A surface rich in lysine, arginine and small polar side chains poses a difficult chemical problem for a binder. Such groups are well solvated, so covering them pays only if their bonds to water are replaced, and the nonpolar area available for packing is scattered among them. The site considered here, on a winged helix DNA-binding protein from Methanomassiliicoccaceae archaeon DOK, is of this kind. All structures below are computed, and every effect on binding is a prediction drawn from them rather than a measurement.

Target sequence: MSKTRIGDVLESANSVDILFYIHNHPGCRKSDIYQNVTRNAHTKEKIECLGKEGLIDMEQTSRPNAILLSLSEKGRTLTDLLLEAERILTQTHESE

Starting design, a 63-residue minibinder: SPSPAEEERNARTGRLIQQIFAIKDAHPEKISPALFQRHLRAIDFDDVEELERVHPEAEAAAN

Computed backbone of the complex, before any changes:
Amino acid sequence: MSKTRIGDVLESANSVDILFYIHNHPGCRKSDIYQNVTRNAHTKEKIECLGKEGLIDMEQTSRPNAILLSLSEKGRTLTDLLLEAERILTQTHESE
Amino acid sequence: SPSPAEEERNARTGRLIQQIFAIKDAHPEKISPALFQRHLRAIDFDDVEELERVHPEAEAAAN
Repeated sequence: MSKTRIGDVLESANSVDILFYIHNHPGCRKSDIYQNVTRNAHTKEKIECLGKEGLIDMEQTSRPNAILLSLSEKGRTLTDLLLEAERILTQTHESE
Repeated sequence: SPSPAEEERNARTGRLIQQIFAIKDAHPEKISPALFQRHLRAIDFDDVEELERVHPEAEAAAN
């Protein structure tokens, strides 16, 4: 068990990849995550964890009848910080 | 923490989903759009019973 909430919630790279995907595809479905991000057997549990932590919203619609995923306000704020961290890690290798 | 029964159910569900996409990737022309959409809908709504119902149909179509 990690001593940090970040460590507990973002334990695997898949959780970060899921947040990034939803950031770029608001209104996607769970099946889109399996198709485009990860088919890991624990993906269901990771999506549920992100929801329980208040990072992802799930909205059921009626026309069409669907369950759509989007980032919550908290999830958007956290994901923006993660994107900045990813940029920093990626840009340490100069193309200068 | 999840019970052993919950862990077994989640692992089975995850493997079914992996297998369905493996079949679709390997045999895209053999899986009808309607059958594939049933899989996607079952995934979207966490409908494990429907997922278990449609999986044998996908295996039969691919074979």

In the binder's first helix, I17 rests against target Y34, and F21 against target Y34, Q35 and R39. Binder Q18 hydrogen-bonds to the backbone of that arginine, while D25 forms a salt bridge with its side chain. The second helix presents L40, R41, I43, D44 and F45 to the regions around target S31 and N65. Each variant is built on the running best and compared with it, and substitutions always refer to the binder.

## Variant 1: T13F

T13F is predicted to improve binding. The threonine, in the first helix, has no stable partner, whereas phenylalanine lies against target K44, plausibly covering the lysine's nonpolar methylene groups. Binder D46 also comes against K44, while I43 loses contact with target K30. This variant becomes the running best.

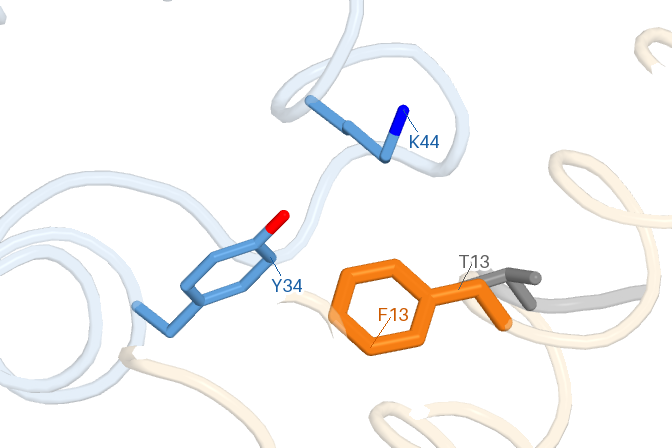
T13F beside target Y34 and K44, with the old side chain in gray, the new one in orange and target residues in blue. Throughout, dashed lines are the polar contacts of just the one model drawn; the text goes by what most predictions agree on, which may be fewer bonds.

## Variant 2: G14L/I43Y

The pair G14L/I43Y is predicted to impair binding severely. Beforehand, G14 in the first helix makes no lasting contact, and I43 sits against target S31 and Y34. The variant cannot be placed reliably on the target, so its contacts are unknown. Either larger side chain might crowd the interface, and neither is kept.

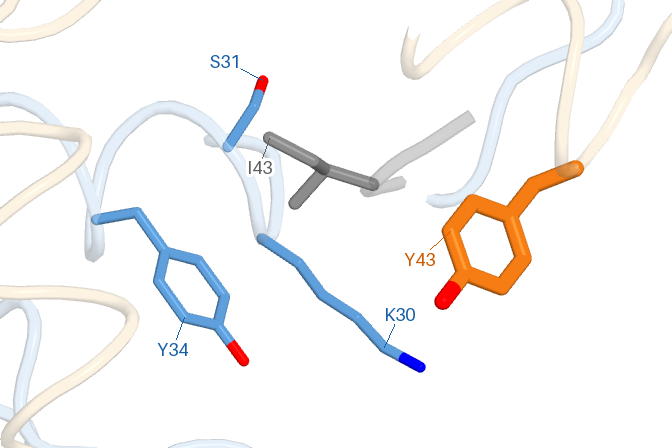
I43Y, with the variant superimposed on the earlier design's pose, beside target K30, S31 and Y34.

## Variant 3: F45I

On its own, F45I is predicted to impair binding greatly. Phenylalanine covers target N65, A66 and I67, where a loop runs into a strand, but isoleucine keeps no persistent contact. Hydrophobicity alone appears insufficient here, probably because a shorter, branched side chain lacks the ring's reach and flat face. F45 stays.

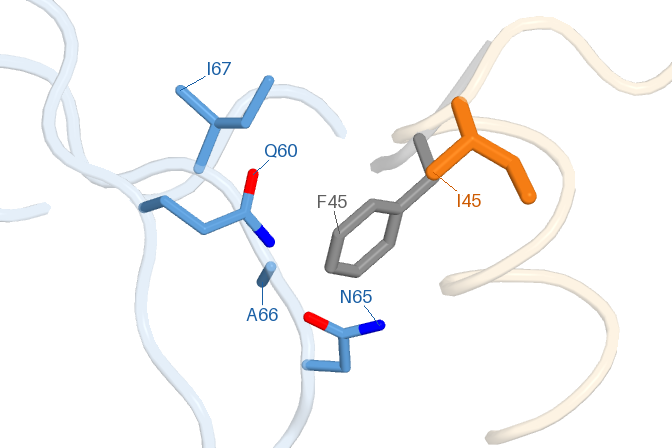
F45I with target Q60, N65, A66 and I67.

## Variant 4: N10Y/F45S

Combining substitutions as N10Y/F45S is predicted to impair binding sharply, and the pair is dropped. In the first helix, tyrosine lies against target K44 and E45 but gives up the asparagine's hydrogen bond to K44. Serine only grazes target N65. Despite gains elsewhere, binder R41 loses its bond to target N65, and binder D46 leaves target K44. Removal of the F45 ring is a likely cause, given variant 3, although N10Y may contribute.

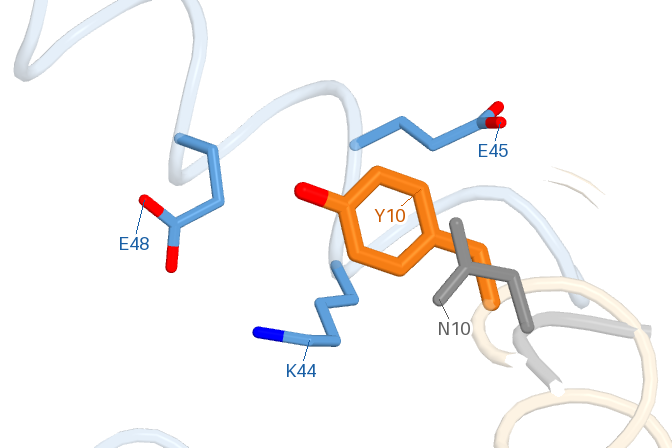
N10Y with target K44, E45 and E48.

## Variant 5: R41L/D44W

R41L/D44W is predicted to impair binding greatly, and no dependable bound arrangement emerges. In the running best, which stands, R41 hydrogen-bonds to the backbone of target N65, while D44 touches target R29 and bonds to both the backbone and side chain of target S31. Leucine has no polar group, and tryptophan cannot mimic a compact carboxylate, so either substitution could be responsible.

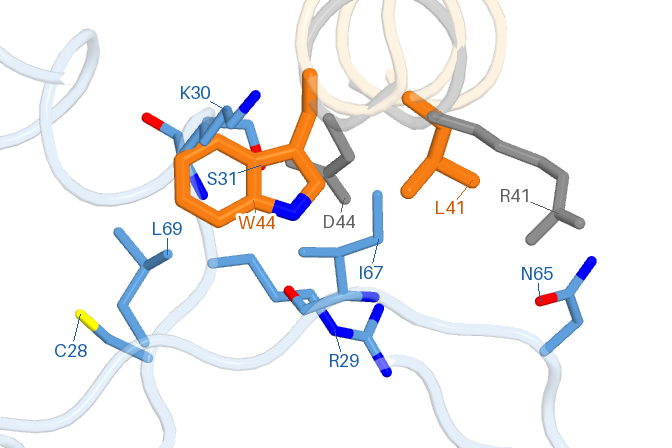
D44W and R41L, overlaid on the earlier design's pose, with target C28, R29, K30, S31, N65, I67 and L69.

## Variant 6: L40H/D44K

Together, L40H/D44K are predicted to impair binding severely and are discarded. Histidine brings polarity to where L40 meets target S31 and Q35, and lysine reverses the charge next to target R29. Repulsion and loss of the aspartate's hydrogen bonds are plausible causes, but the modelled complex is too uncertain to show new contacts.

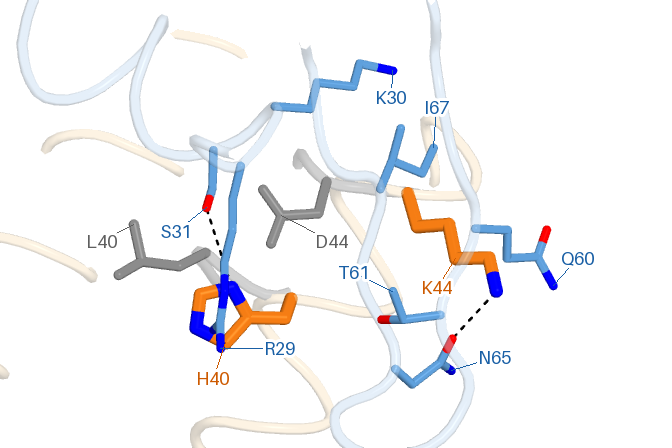
D44K and L40H with target R29, K30, S31, Q60, T61, N65 and I67.

## Variant 7: I17V/H55L

The pair I17V/H55L is predicted to improve binding greatly. Valine retains the isoleucine's contact with target Y34, and position 55, in the third helix, has no regular target contact before or after. Elsewhere, binder Q18 gains packing against target A41, and I43 regains target K30. The smaller valine may allow closer seating, or leucine may stabilize the binder's fold, but the contacts do not settle this. Both substitutions join T13F in the running best.

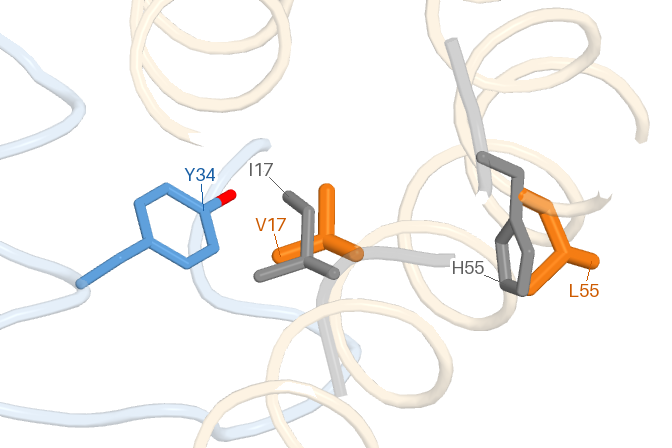
I17V and H55L, shown with target Y34.

## Variant 8: L40N/D44Y

L40N/D44Y is predicted to impair binding strongly, leaving the binder without a credible placement. Asparagine offers less nonpolar surface to target S31 and Q35 than leucine does, and tyrosine is probably too bulky to reproduce the aspartate's bonds to S31. The two effects cannot be separated, and neither substitution is retained.

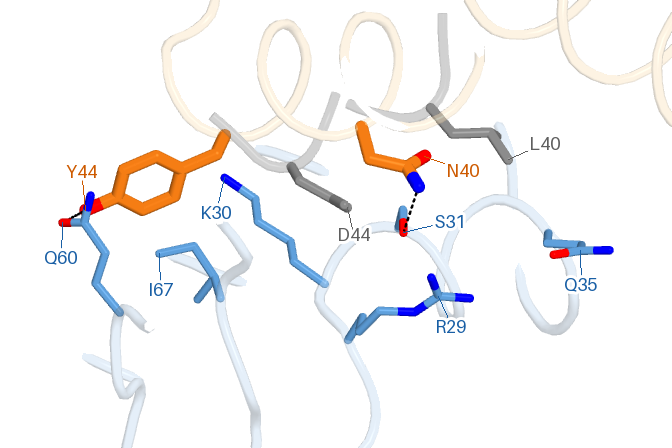
D44Y and L40N with target R29, K30, S31, Q35, Q60 and I67.

## Variant 9: F45Y

Adding a hydroxyl through F45Y is predicted to impair binding. Tyrosine still lies against target N65 and I67 and hydrogen-bonds to the backbones of N65 and A66, but packing against A66 disappears, as does the bond from binder R41 to N65. New contacts from binder F36 to target Q35 and from binder D44 to the target K30 backbone do not compensate. The hydroxyl may cost more in desolvation and fit than its bonds return, and phenylalanine remains.

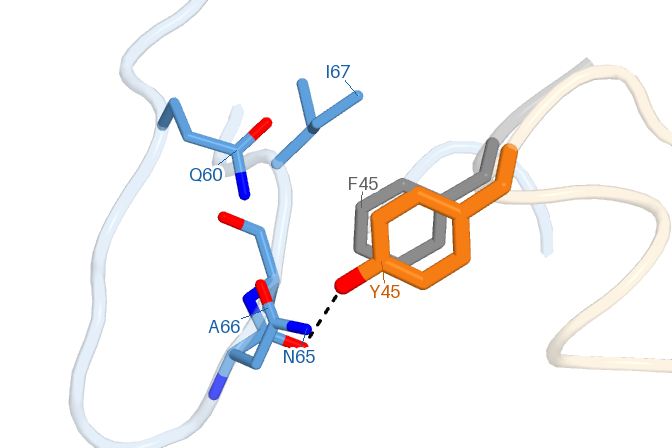
F45Y with target Q60, N65, A66 and I67.

## Variant 10: F21Y

With F21Y, binding is predicted to stay about the same. The ring keeps its contacts with target Y34, Q35 and R39 and adds a hydrogen bond to Q35, which binder F36 now also touches. That bond may simply replace one to water. The running best keeps F21.

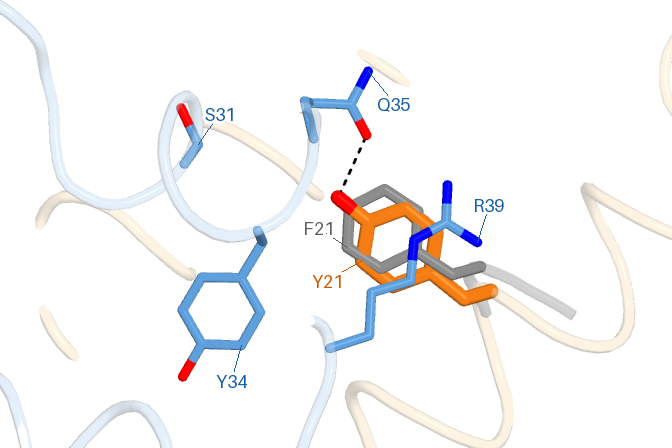
F21Y with target S31, Y34, Q35 and R39.

## Variant 11: F21V/F45Y

F21V/F45Y is predicted to impair binding greatly and is set aside. Y45 makes the same contacts as in variant 9, while valine reaches only target R39, abandoning Y34 and Q35. Because F45Y alone does less harm on the same background, the further loss probably reflects removal of the ring at position 21.

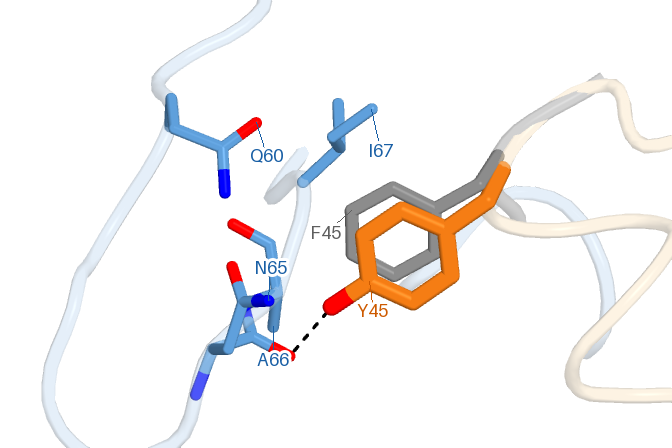
F45Y in this variant, with target Q60, N65, A66 and I67.

## Variant 12: Q18L/D44F

Introducing Q18L/D44F is predicted to impair binding severely. No trustworthy complex results, and the pair is not kept. Leucine cannot supply the glutamine's hydrogen bond to the target R39 backbone, nor phenylalanine the aspartate's bonds to target S31. The pattern echoes variants 5, 6 and 8 and implicates D44, although each carries a second substitution.

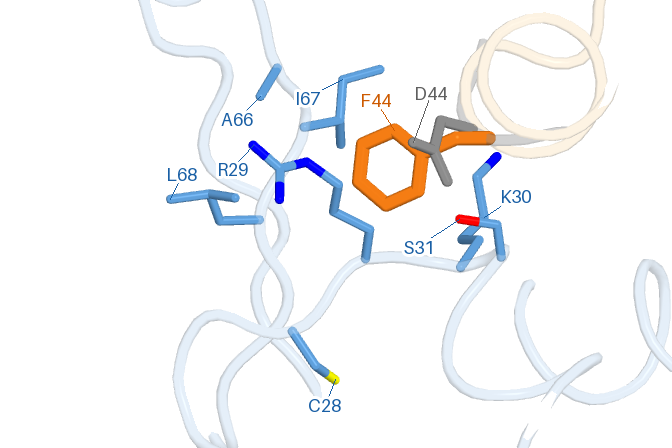
D44F, superimposed on the earlier design's pose, with target C28, R29, K30, S31, A66, I67 and L68.

## Variant 13: F13M/G14N

The adjacent substitutions F13M/G14N are predicted to impair binding. Methionine preserves contact with target K44, and binder N10 gains packing there. Where glycine only brushes target A41, asparagine presses against it and bonds to its backbone. These added contacts do not explain the loss, although methionine's flexibility or the burial of an amide might. The running best is unchanged.

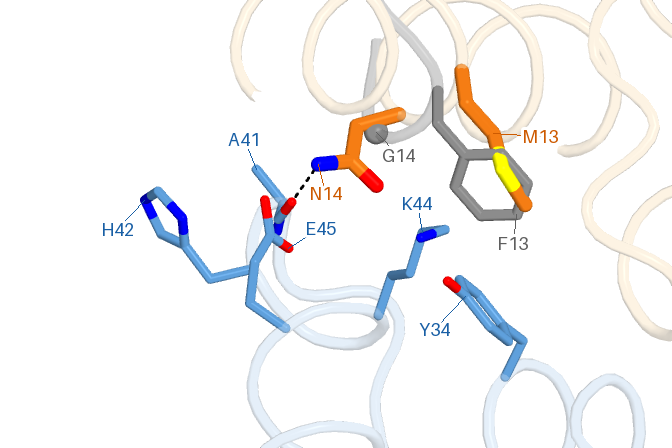
G14N and F13M with target Y34, A41, H42, K44 and E45.

## Variant 14: I31M

I31M is predicted to leave binding essentially unaltered. Neither side chain at this binder loop position engages the target consistently, which fits the neutral result. The substitution is not carried forward.

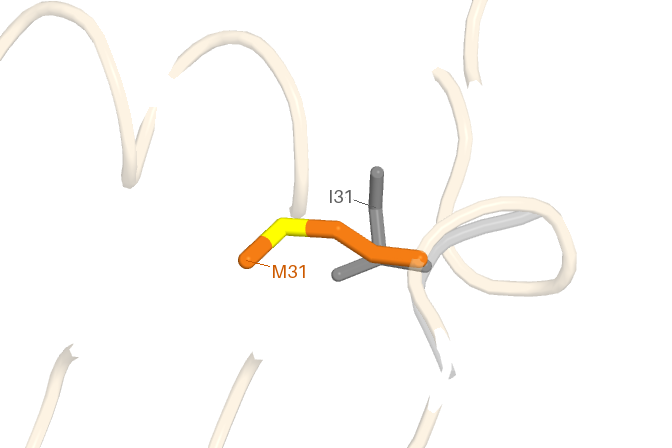
I31M, with no target residue near enough to be drawn.

## Variant 15: F13V/R41H

F13V/R41H is predicted to impair binding and is dropped. Valine still touches target K44, though presumably with less surface than the ring. Histidine loses the arginine's bond to the target N65 backbone, while the backbone of binder D44 gains one to target K30. Either substitution could account for the decline.

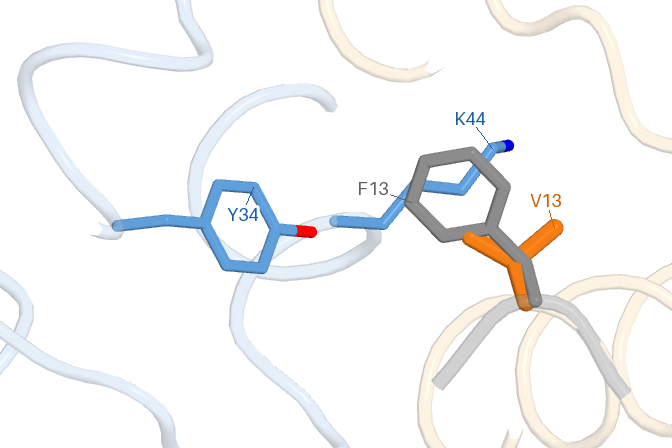
F13V with target Y34 and K44.

## Variant 16: R41Q

For R41Q, little change in binding is predicted. Glutamine forfeits the hydrogen bond to the target N65 backbone and finds no lasting replacement, so that bond appears dispensable. This shifts suspicion in variant 15 toward F13V, although histidine need not behave like glutamine. The running best retains R41.

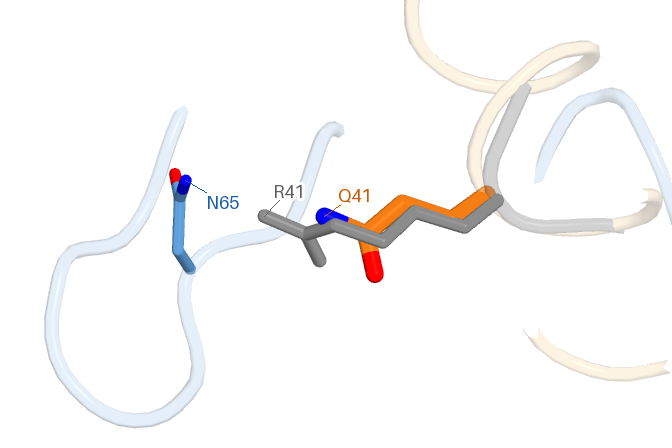
R41Q with target N65.

## Variant 17: N10L/V17F

The combination N10L/V17F is predicted to impair binding. Leucine lies against target K44 and E45 without the asparagine's hydrogen bond. F17 extends beyond target Y34 to R39 and A41, and binder F13 now meets Y34 as well. The broader packing may fail to repay the lost bond, or the ring may disturb the seating of the helix. Neither substitution is adopted.

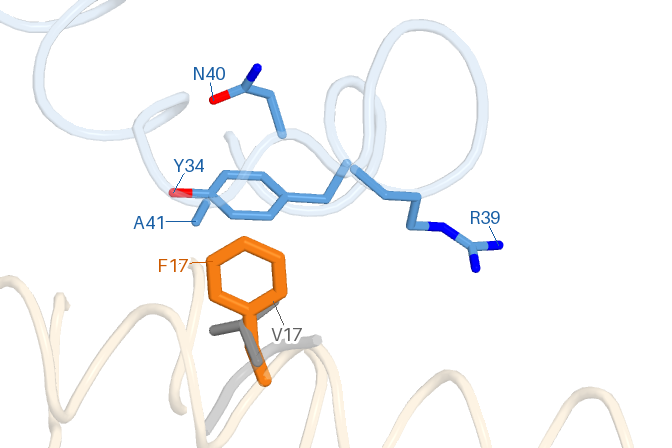
V17F with target Y34, R39, N40 and A41.

## Variant 18: R41K/D46N

R41K/D46N is predicted to impair binding and is not kept. Lysine loses the bond to target N65. In the loop after the second helix, N46 hydrogen-bonds to target K30, whereas D46 lies against target K44 and near the like-charged target E48. Since R41Q is tolerated, the aspartate's attraction to K44 may outweigh its repulsion from E48, but D46N is not tested alone.

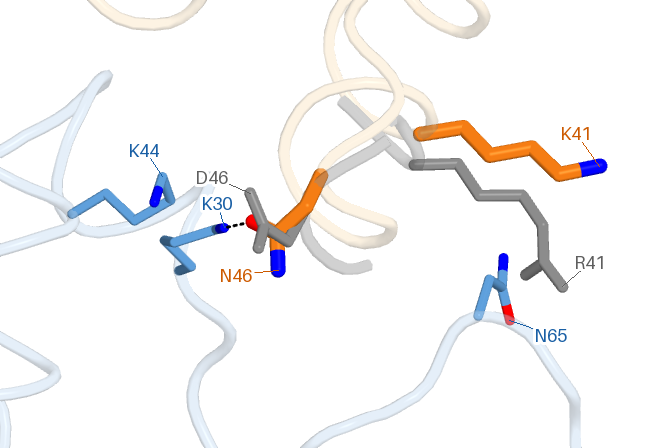
D46N and R41K with target K30, K44 and N65.

## The resulting design and the target's preferences

The best design overall is variant 7, which carries T13F/I17V/H55L. These substitutions together are predicted to improve binding greatly over the start, and the interface is modelled with confidence.

Final sequence: SPSPAEEERNARFGRLVQQIFAIKDAHPEKISPALFQRHLRAIDFDDVEELERVLPEAEAAAN

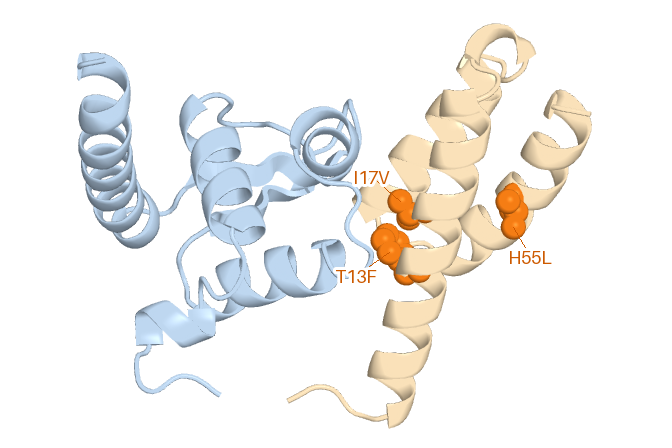
The whole final complex, with the target in pale blue, the binder in pale orange and side chains that differ from the start as orange spheres.

Along the binder's first helix, the predictions favor nonpolar packing interspersed with polar anchors. Phenylalanine suits position 13 against target K44, and either phenylalanine or tyrosine suits position 21 across target Y34, Q35 and R39. A small valine at 17, facing target Y34, is favored in combination with L55. Binder N10 bonds to target K44, and Q18 and D25 hold target R39, although their individual value is untested.

Along the second helix, the clearest preference is for phenylalanine at 45, against target N65, A66 and I67. Paired substitutions also support aspartate at 44 for hydrogen bonding to target S31, aliphatic L40 and I43 beside it and, more tentatively, D46 in the following loop. Binder position 41 tolerates glutamine, and position 31 methionine.

The predictions argue against shrinking the rings at 21 and 45, adding a hydroxyl at 45, and placing aromatic bulk or positive charge at 44, and they suggest caution about enlarging G14. Extra contacts alone do not ensure better predicted binding, which appears to depend on side chains that fit their patch while leaving the neighboring polar anchors intact.